# Substitutions in a minibinder against predicted aconitase subunit 2

The target was predicted aconitase subunit 2 from Salinicoccus qingdaonensis.

Target sequence: MVMNMNRMTCEKSFKGKTIVEGRAEGKAITSNMPLSFWGGFDPSEGKVIDRYHDLYDVDVKGKIMVLPEGRGSCTGSVVLLEAILSENGPNGIILKAADEIITLGGIVADEIFTEGIPVVVLDDEDFSHLINAEYINISDNDVTVHFMEGDQDD

Starting binder: GMTLREFFEEGLEEAAERFGDDESYEDVYEDFKKSLDDFLDENGYSEEEKEIAYKKFEVLMNYLAFRYIKARQ

Every structure and binding effect described here was predicted by computation, and none was measured.

## Round 1: lysine 55 to leucine, tyrosine 63 to leucine

Both substitutions were in the binder's third helix. Lys55 had touched the target's Leu104 and formed a salt bridge with Glu100, while Tyr63 had lain against its Val78, Leu81, Glu82, Leu85 and Phe113. The pair scored below the starting design, which remained the parent sequence. Leu55 only grazed Leu104, and Leu63 no longer reached Val78 or Leu85. Losing the salt bridge or the ring's coverage could each explain the drop.

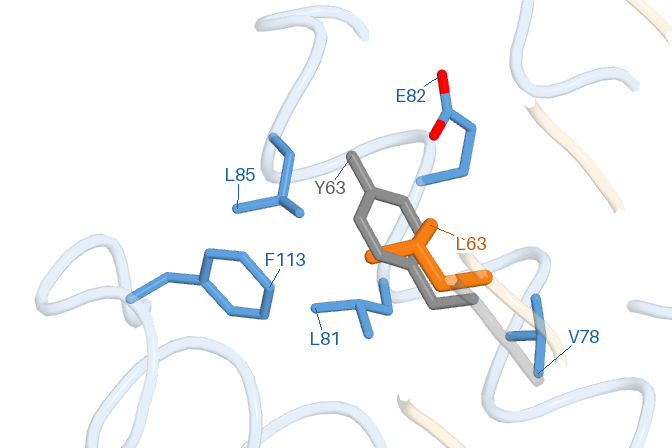
Tyrosine 63 to leucine, with the old side chain in gray, the new one in orange, and target Val78, Leu81, Glu82, Leu85 and Phe113 in blue. Throughout, dashed lines are the polar contacts of just the one model drawn; the text follows the consensus of the predictions, so the two can differ.

## Round 2: phenylalanine 8 to aspartate

Phe8, in the binder's first helix, had rested on the target's Ile112. With aspartate there, computed binding went down sharply, and no reliable complex emerged. A short, charged side chain was probably a poor partner for that greasy surface.

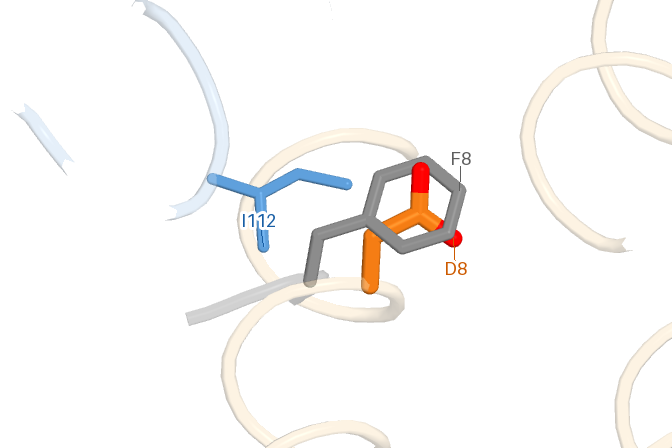
Phenylalanine 8 to aspartate, near target Ile112.

## Round 3: phenylalanine 66 to isoleucine

Phe66, in the binder's third helix, had made no consistent target contact. Predicted binding was essentially unchanged, and the substitution was not kept. Ile66 just brushed the target's Val78, suggesting a position at the interface's margin.

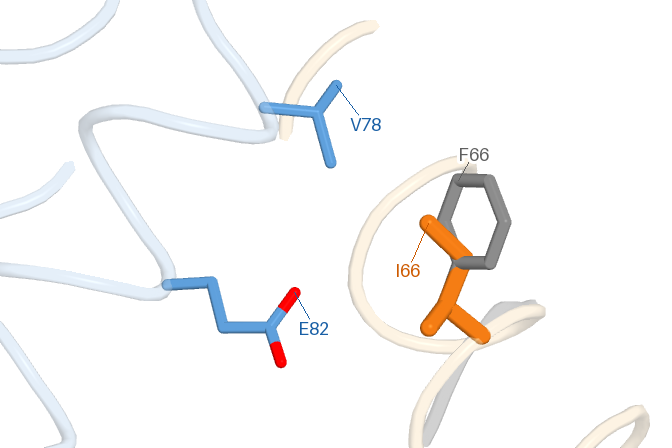
Isoleucine replacing phenylalanine 66, with target Val78 and Glu82.

## Round 4: tyrosine 63 to methionine

This time the binder's Tyr63, which spanned the target's patch around Leu81 and Phe113, changed alone. The variant scored far below the parent sequence. Met63 held those two contacts but lost Val78, Glu82 and Leu85. Binder Asn62 and Arg67 picked up packing against Val78 and Glu82 respectively, yet a narrow, flexible chain apparently could not replace the broad ring.

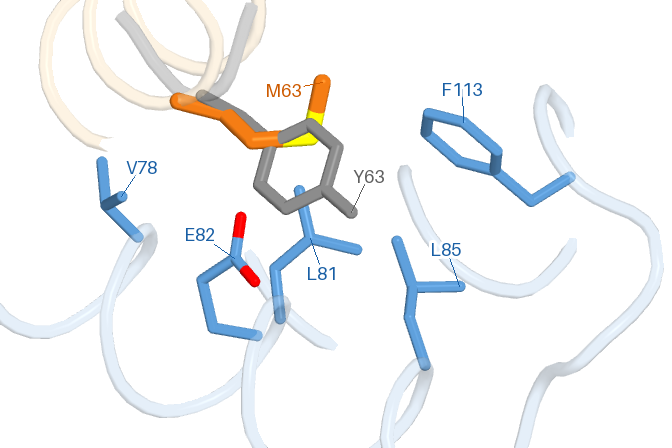
Tyrosine 63 to methionine, beside target Val78, Leu81, Glu82, Leu85 and Phe113.

## Round 5: arginine 5 to methionine

Arg5, early in the binder's first helix, had leaned on the target's Glu111. Methionine reduced predicted binding. It touched the same residue, so the contacts did not explain the loss. Positive charge may have helped near this acidic stretch, even without a salt bridge.

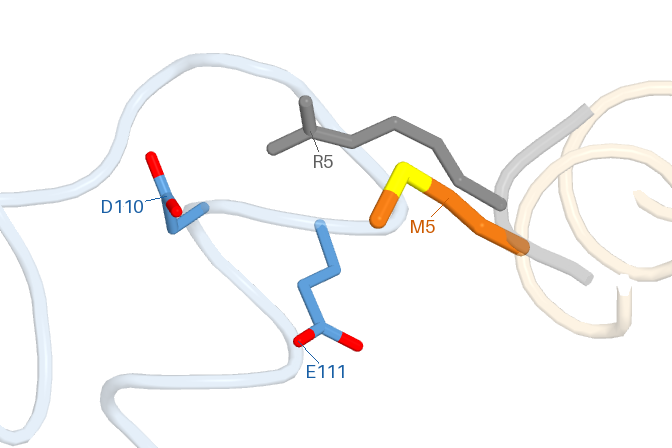
Arginine 5 to methionine, near target Asp110 and Glu111.

## Round 6: arginine 5 to lysine

The same binder arginine, beside the target's Glu111, became lysine. The variant scored about level with the parent sequence, so arginine stayed. Lys5 preserved both contact and charge, supporting the idea that charge was what methionine had lacked.

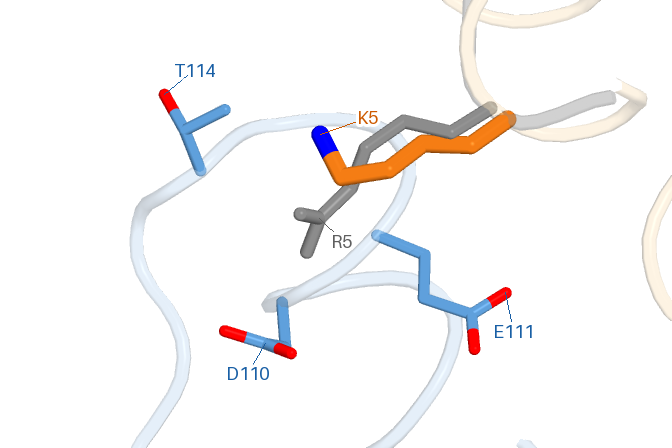
Arginine 5 to lysine, with target Asp110, Glu111 and Thr114.

## Round 7: leucine 12 to isoleucine

Leu12, in the binder's first helix, had contacted the target's Ile112 and Phe113. Computed binding went down. Ile12 reached only Phe113, and binder Leu60 also lost its contact with Ile112. Isoleucine branches closer to the backbone, which may have shortened its reach and disturbed nearby packing.

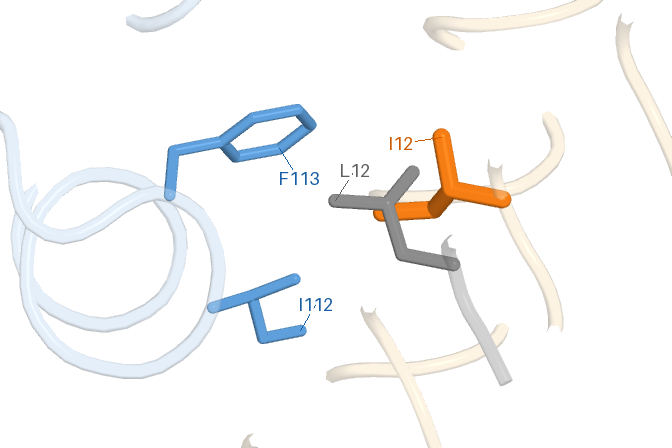
Leucine 12 to isoleucine, beside target Ile112 and Phe113.

## Round 8: leucine 12 to lysine

The binder's Leu12, lying against the target's Ile112 and Phe113, next became lysine. Predicted binding was improved, and this became the parent sequence. Lys12 retained both contacts and added a hydrogen bond to the backbone of Ile112. Its long carbon chain probably did leucine's packing job while placing an amine within reach of a carbonyl.

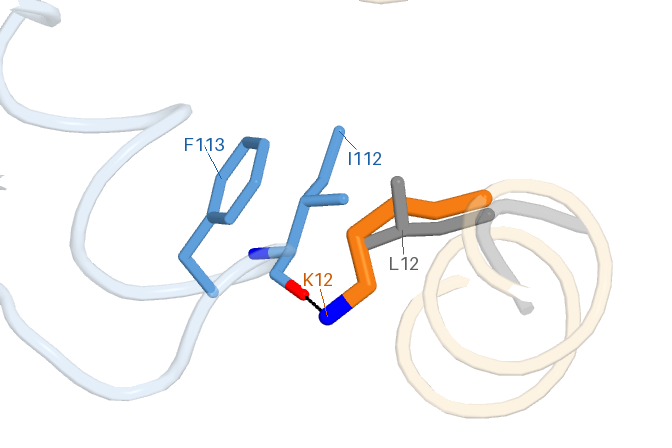
Leucine 12 to lysine, beside target Ile112 and Phe113.

## Round 9: lysine 56 to leucine, valine 59 to tryptophan

In the binder's third helix, Lys56 had touched the target's Ile107 and Val108 and formed a salt bridge with Glu111. Val59 had sat against the target's Ser77, Leu104 and Val108. Computed binding fell steeply, leaving no trustworthy pose. Tryptophan may have overfilled valine's space, but the simultaneous removal of a charge pair prevented assigning blame.

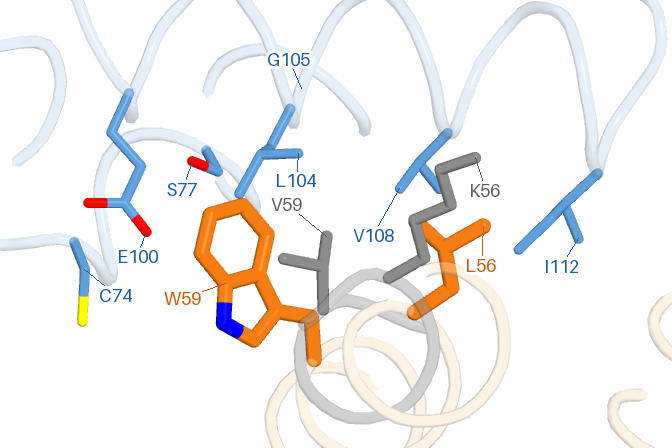
Valine 59 to tryptophan and lysine 56 to leucine, with target residues including Ser77, Leu104 and Val108.

## Round 10: glutamate 10 to glutamine, arginine 67 to glutamine

Neither Glu10 in the binder's first helix nor Arg67 in its third had a persistent target contact in the parent sequence, although Arg67 had paired with the target's Glu82 in the starting design. The variant scored above its parent, and both substitutions were carried forward. Gln67 hydrogen-bonded to Glu82, while Gln10 stayed clear of the target. That bond may have helped, as might removing a negative charge near an acidic target, but the effects were not separated.

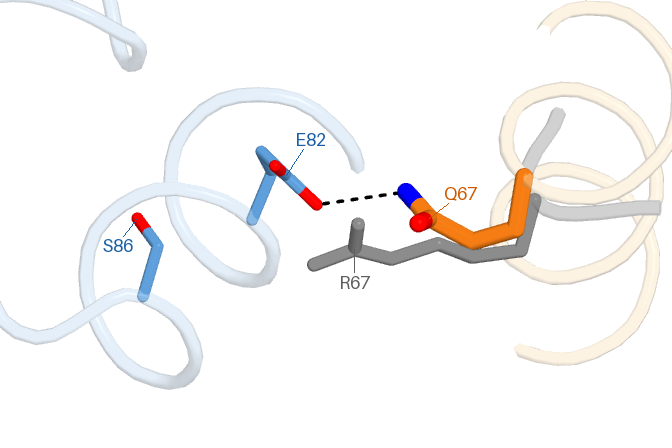
Arginine 67 to glutamine, near target Glu82 and Ser86.

## Round 11: arginine 5 to phenylalanine, glutamate 9 to asparagine

The binder's Arg5 had contacted the target's Glu111, and Glu9, a helical turn away, had skimmed the target's Ile112. Together the substitutions reduced predicted binding. Both new residues kept those contacts, but binder Lys12 stopped packing against Ile112 and Gln67 lost its hydrogen bond. The result fitted a preference for positive charge at position 5, though Asn9 could have contributed.

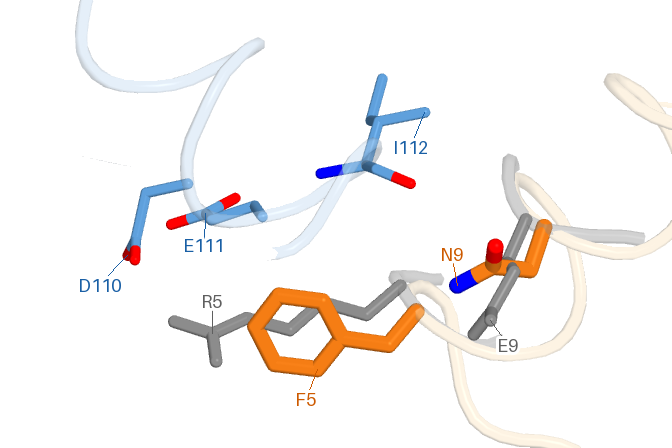
Arginine 5 to phenylalanine and glutamate 9 to asparagine, with target Asp110, Glu111 and Ile112.

## Round 12: arginine 5 to tryptophan, lysine 12 to isoleucine

The binder's Arg5 had lain beside the target's Glu111, while Lys12 had touched its Ile112 and Phe113 and bonded to the Ile112 backbone. This pair scored well below the parent sequence and gave no dependable complex. It removed two positive charges and a hydrogen-bond donor facing the target's backbone, so both substitutions may have hurt.

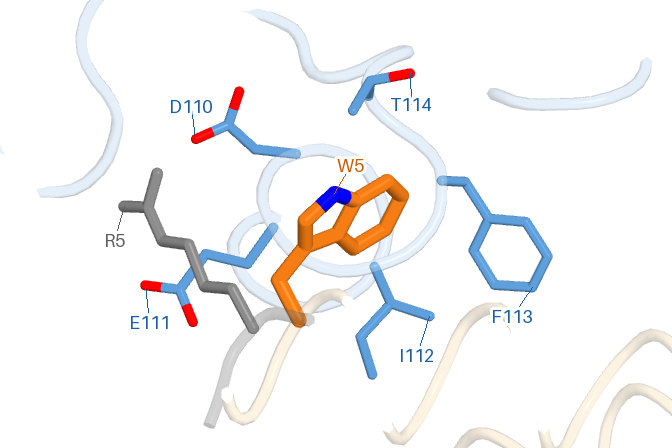
Arginine 5 to tryptophan, near target Asp110 through Thr114.

## Round 13: lysine 55 to tyrosine, leucine 60 to glutamine

The binder's Lys55 had engaged the target's Glu100 and Leu104, and Leu60, in the same helix, had rested on its Ile112 and Phe113. Predicted binding was greatly reduced, and the binder's placement became uncertain. Tyrosine could not make the salt bridge, and glutamine brought a polar amide to a hydrophobic patch. Either could have been costly.

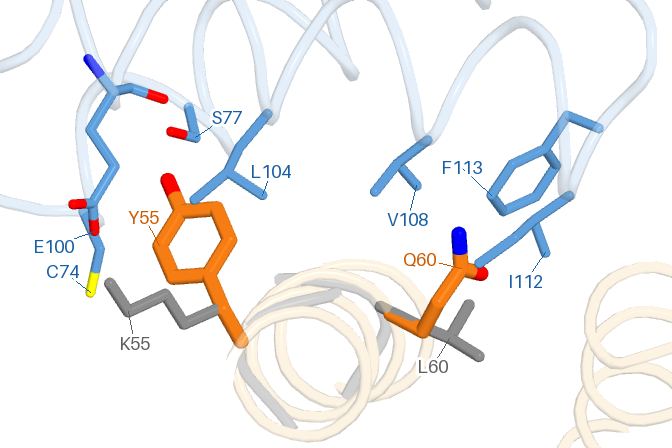
Lysine 55 to tyrosine and leucine 60 to glutamine, overlaid on the earlier design's pose, with target residues including Glu100, Leu104, Ile112 and Phe113.

## Round 14: leucine 60 to glutamate

Here the binder's Leu60, against the target's Ile112 and Phe113, changed on its own. Computed binding went a long way down, again without a convincing pose. Pressing a carboxylate against nonpolar side chains strips it of water, which likely explained the loss.

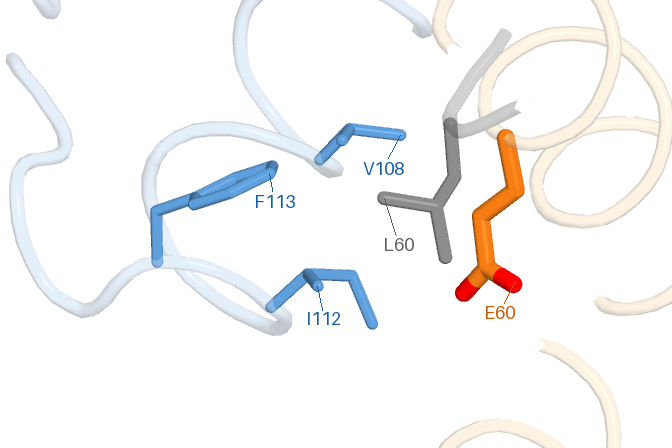
Leucine 60 to glutamate, near target Val108, Ile112 and Phe113.

## Round 15: lysine 55 to methionine, lysine 56 to methionine

These binder lysines had formed salt bridges with the target's Glu100 and Glu111, respectively, while lying along its helix. The double substitution scored below the parent sequence. Met55 still touched Leu104, and Met56 reached Ile107, Val108 and Ile112, but both salt bridges were gone. Methionine mimics lysine's carbon chain, so the missing charges were the likely cause, though their individual shares were unknown.

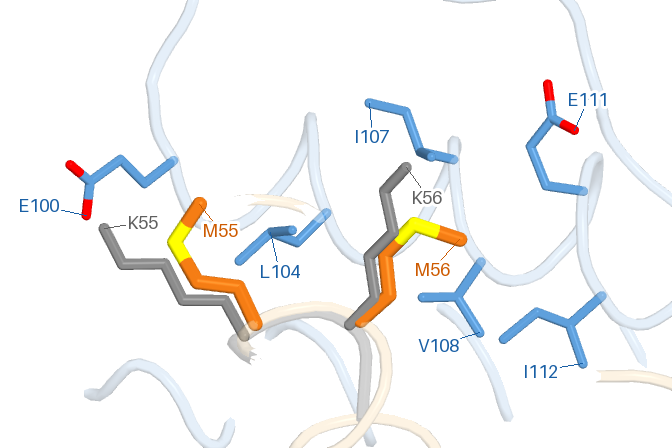
Lysines 55 and 56 to methionine, with target Glu100, Leu104, Ile107, Val108, Glu111 and Ile112.

## Round 16: glutamate 9 to methionine, glutamine 67 to histidine

The binder's Glu9 had made only glancing contact with the target's Ile112, and Gln67 had hydrogen-bonded to the target's Glu82. Predicted binding was about the same, and neither substitution was retained. Met9 settled against Ile112 and His67 preserved the hydrogen bond. The extra packing apparently added little, unless the two changes offset each other.

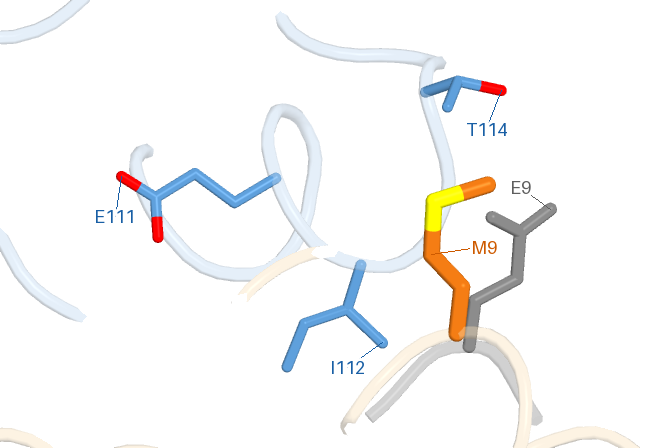
Glutamate 9 to methionine, with target Glu111, Ile112 and Thr114.

## Round 17: glutamate 9 to glutamine, isoleucine 52 to phenylalanine

The binder's Glu9 had only just reached the target's Ile112, and Ile52, in the third helix, had lacked any stable target contact. Computed binding went up, making this the new parent sequence. Gln9 packed against Ile112 and hydrogen-bonded to the backbone of the target's Glu111, while Phe52 reached its Leu104 and Ile107. Meanwhile, binder Lys12 lost its backbone bond and Lys56 its contact with Ile107. An amide can donate a hydrogen bond where a carboxylate cannot, and a ring extends farther than isoleucine, so both substitutions plausibly contributed.

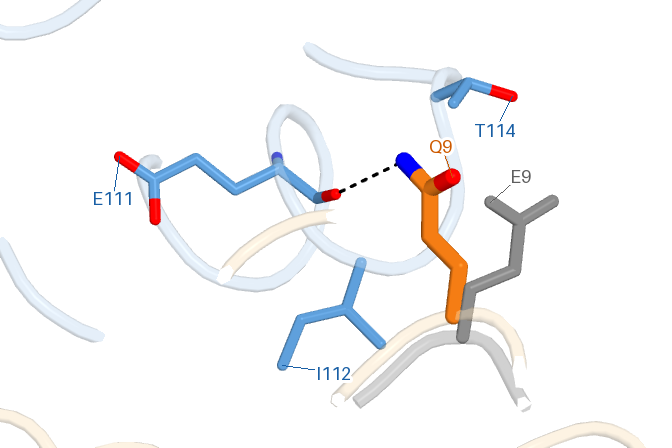
Glutamate 9 to glutamine, with target Glu111, Ile112 and Thr114.

## Round 18: tyrosine 63 to glutamine

In this parent sequence, the binder's Tyr63 had covered the target's Leu81, Glu82, Leu85 and Phe113. Glutamine scored far below it, and no credible binding arrangement remained. As with leucine and methionine, the replacement probably lacked the breadth to cover this largely hydrophobic patch.

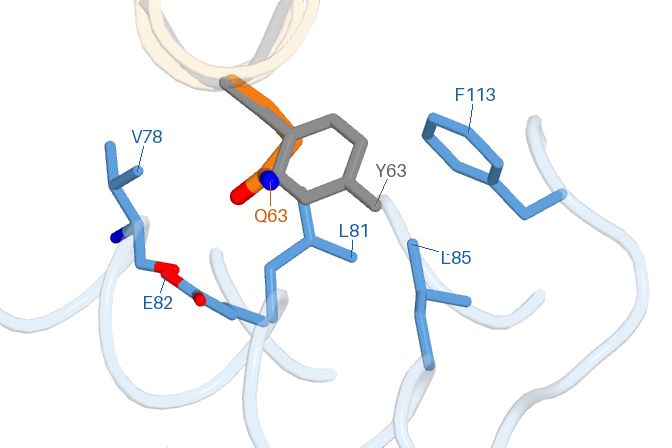
Tyrosine 63 to glutamine, overlaid on the earlier design's pose, with target Val78, Leu81, Glu82, Leu85 and Phe113.

## Round 19: phenylalanine 8 to asparagine, phenylalanine 52 to arginine

The binder's Phe8 had contacted the target's Ile112, and Phe52 its Leu104 and Ile107. Predicted binding was reduced. Asn8 still touched Ile112, but Arg52 found no lasting partner, and binder Lys56 regained Ile107. Both substitutions put polar groups where rings had met hydrophobic surface, and either might account for the decline.

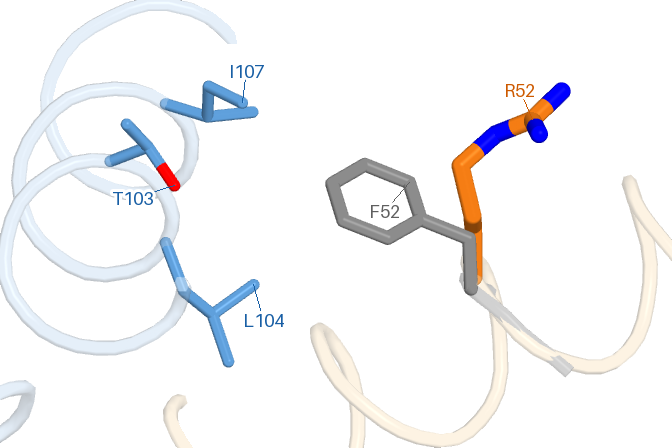
Phenylalanine 52 to arginine, near target Thr103, Leu104 and Ile107.

## The final design and what the target favored

The best design came from round 17. It carried glutamate 9 to glutamine, glutamate 10 to glutamine, leucine 12 to lysine, isoleucine 52 to phenylalanine and arginine 67 to glutamine. It scored far above the start, with a confidently predicted interface.

Final binder: GMTLREFFQQGKEEAAERFGDDESYEDVYEDFKKSLDDFLDENGYSEEEKEFAYKKFEVLMNYLAFQYIKARQ

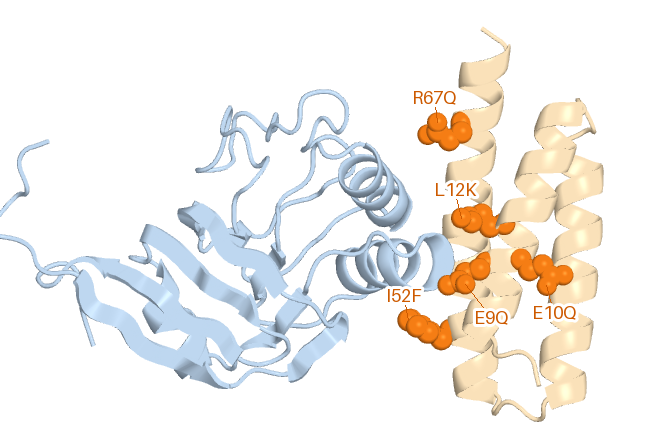
The whole final complex, with the target in pale blue, the binder in pale orange and side chains differing from the start as orange spheres.

The predictions favored hydrophobic cover for the target's exposed helices. Binder Tyr63 supplied a broad ring over Leu81, Leu85 and Phe113, while Leu60 and Phe8 met Ile112. Compact Val59 and aromatic Phe52 covered the region around the target's Leu104, although neither was tested alone.

Around that core, the predictions favored positive charge and hydrogen-bond donors. Binder Lys55 and Lys56 paired with the target's Glu100 and Glu111, and arginine or lysine suited position 5. Long side chains with polar tips, Gln9 and Lys12, fitted beside the target's Ile112. In the final model, its Glu82 formed a salt bridge with binder Lys70, which was never varied.

The changes to avoid, according to the predictions, were acidic residues at binder positions 8 and 60, smaller nonaromatic residues at 63, isoleucine at 12, and trading the positive charges at 5, 55 and 56 for hydrophobic bulk.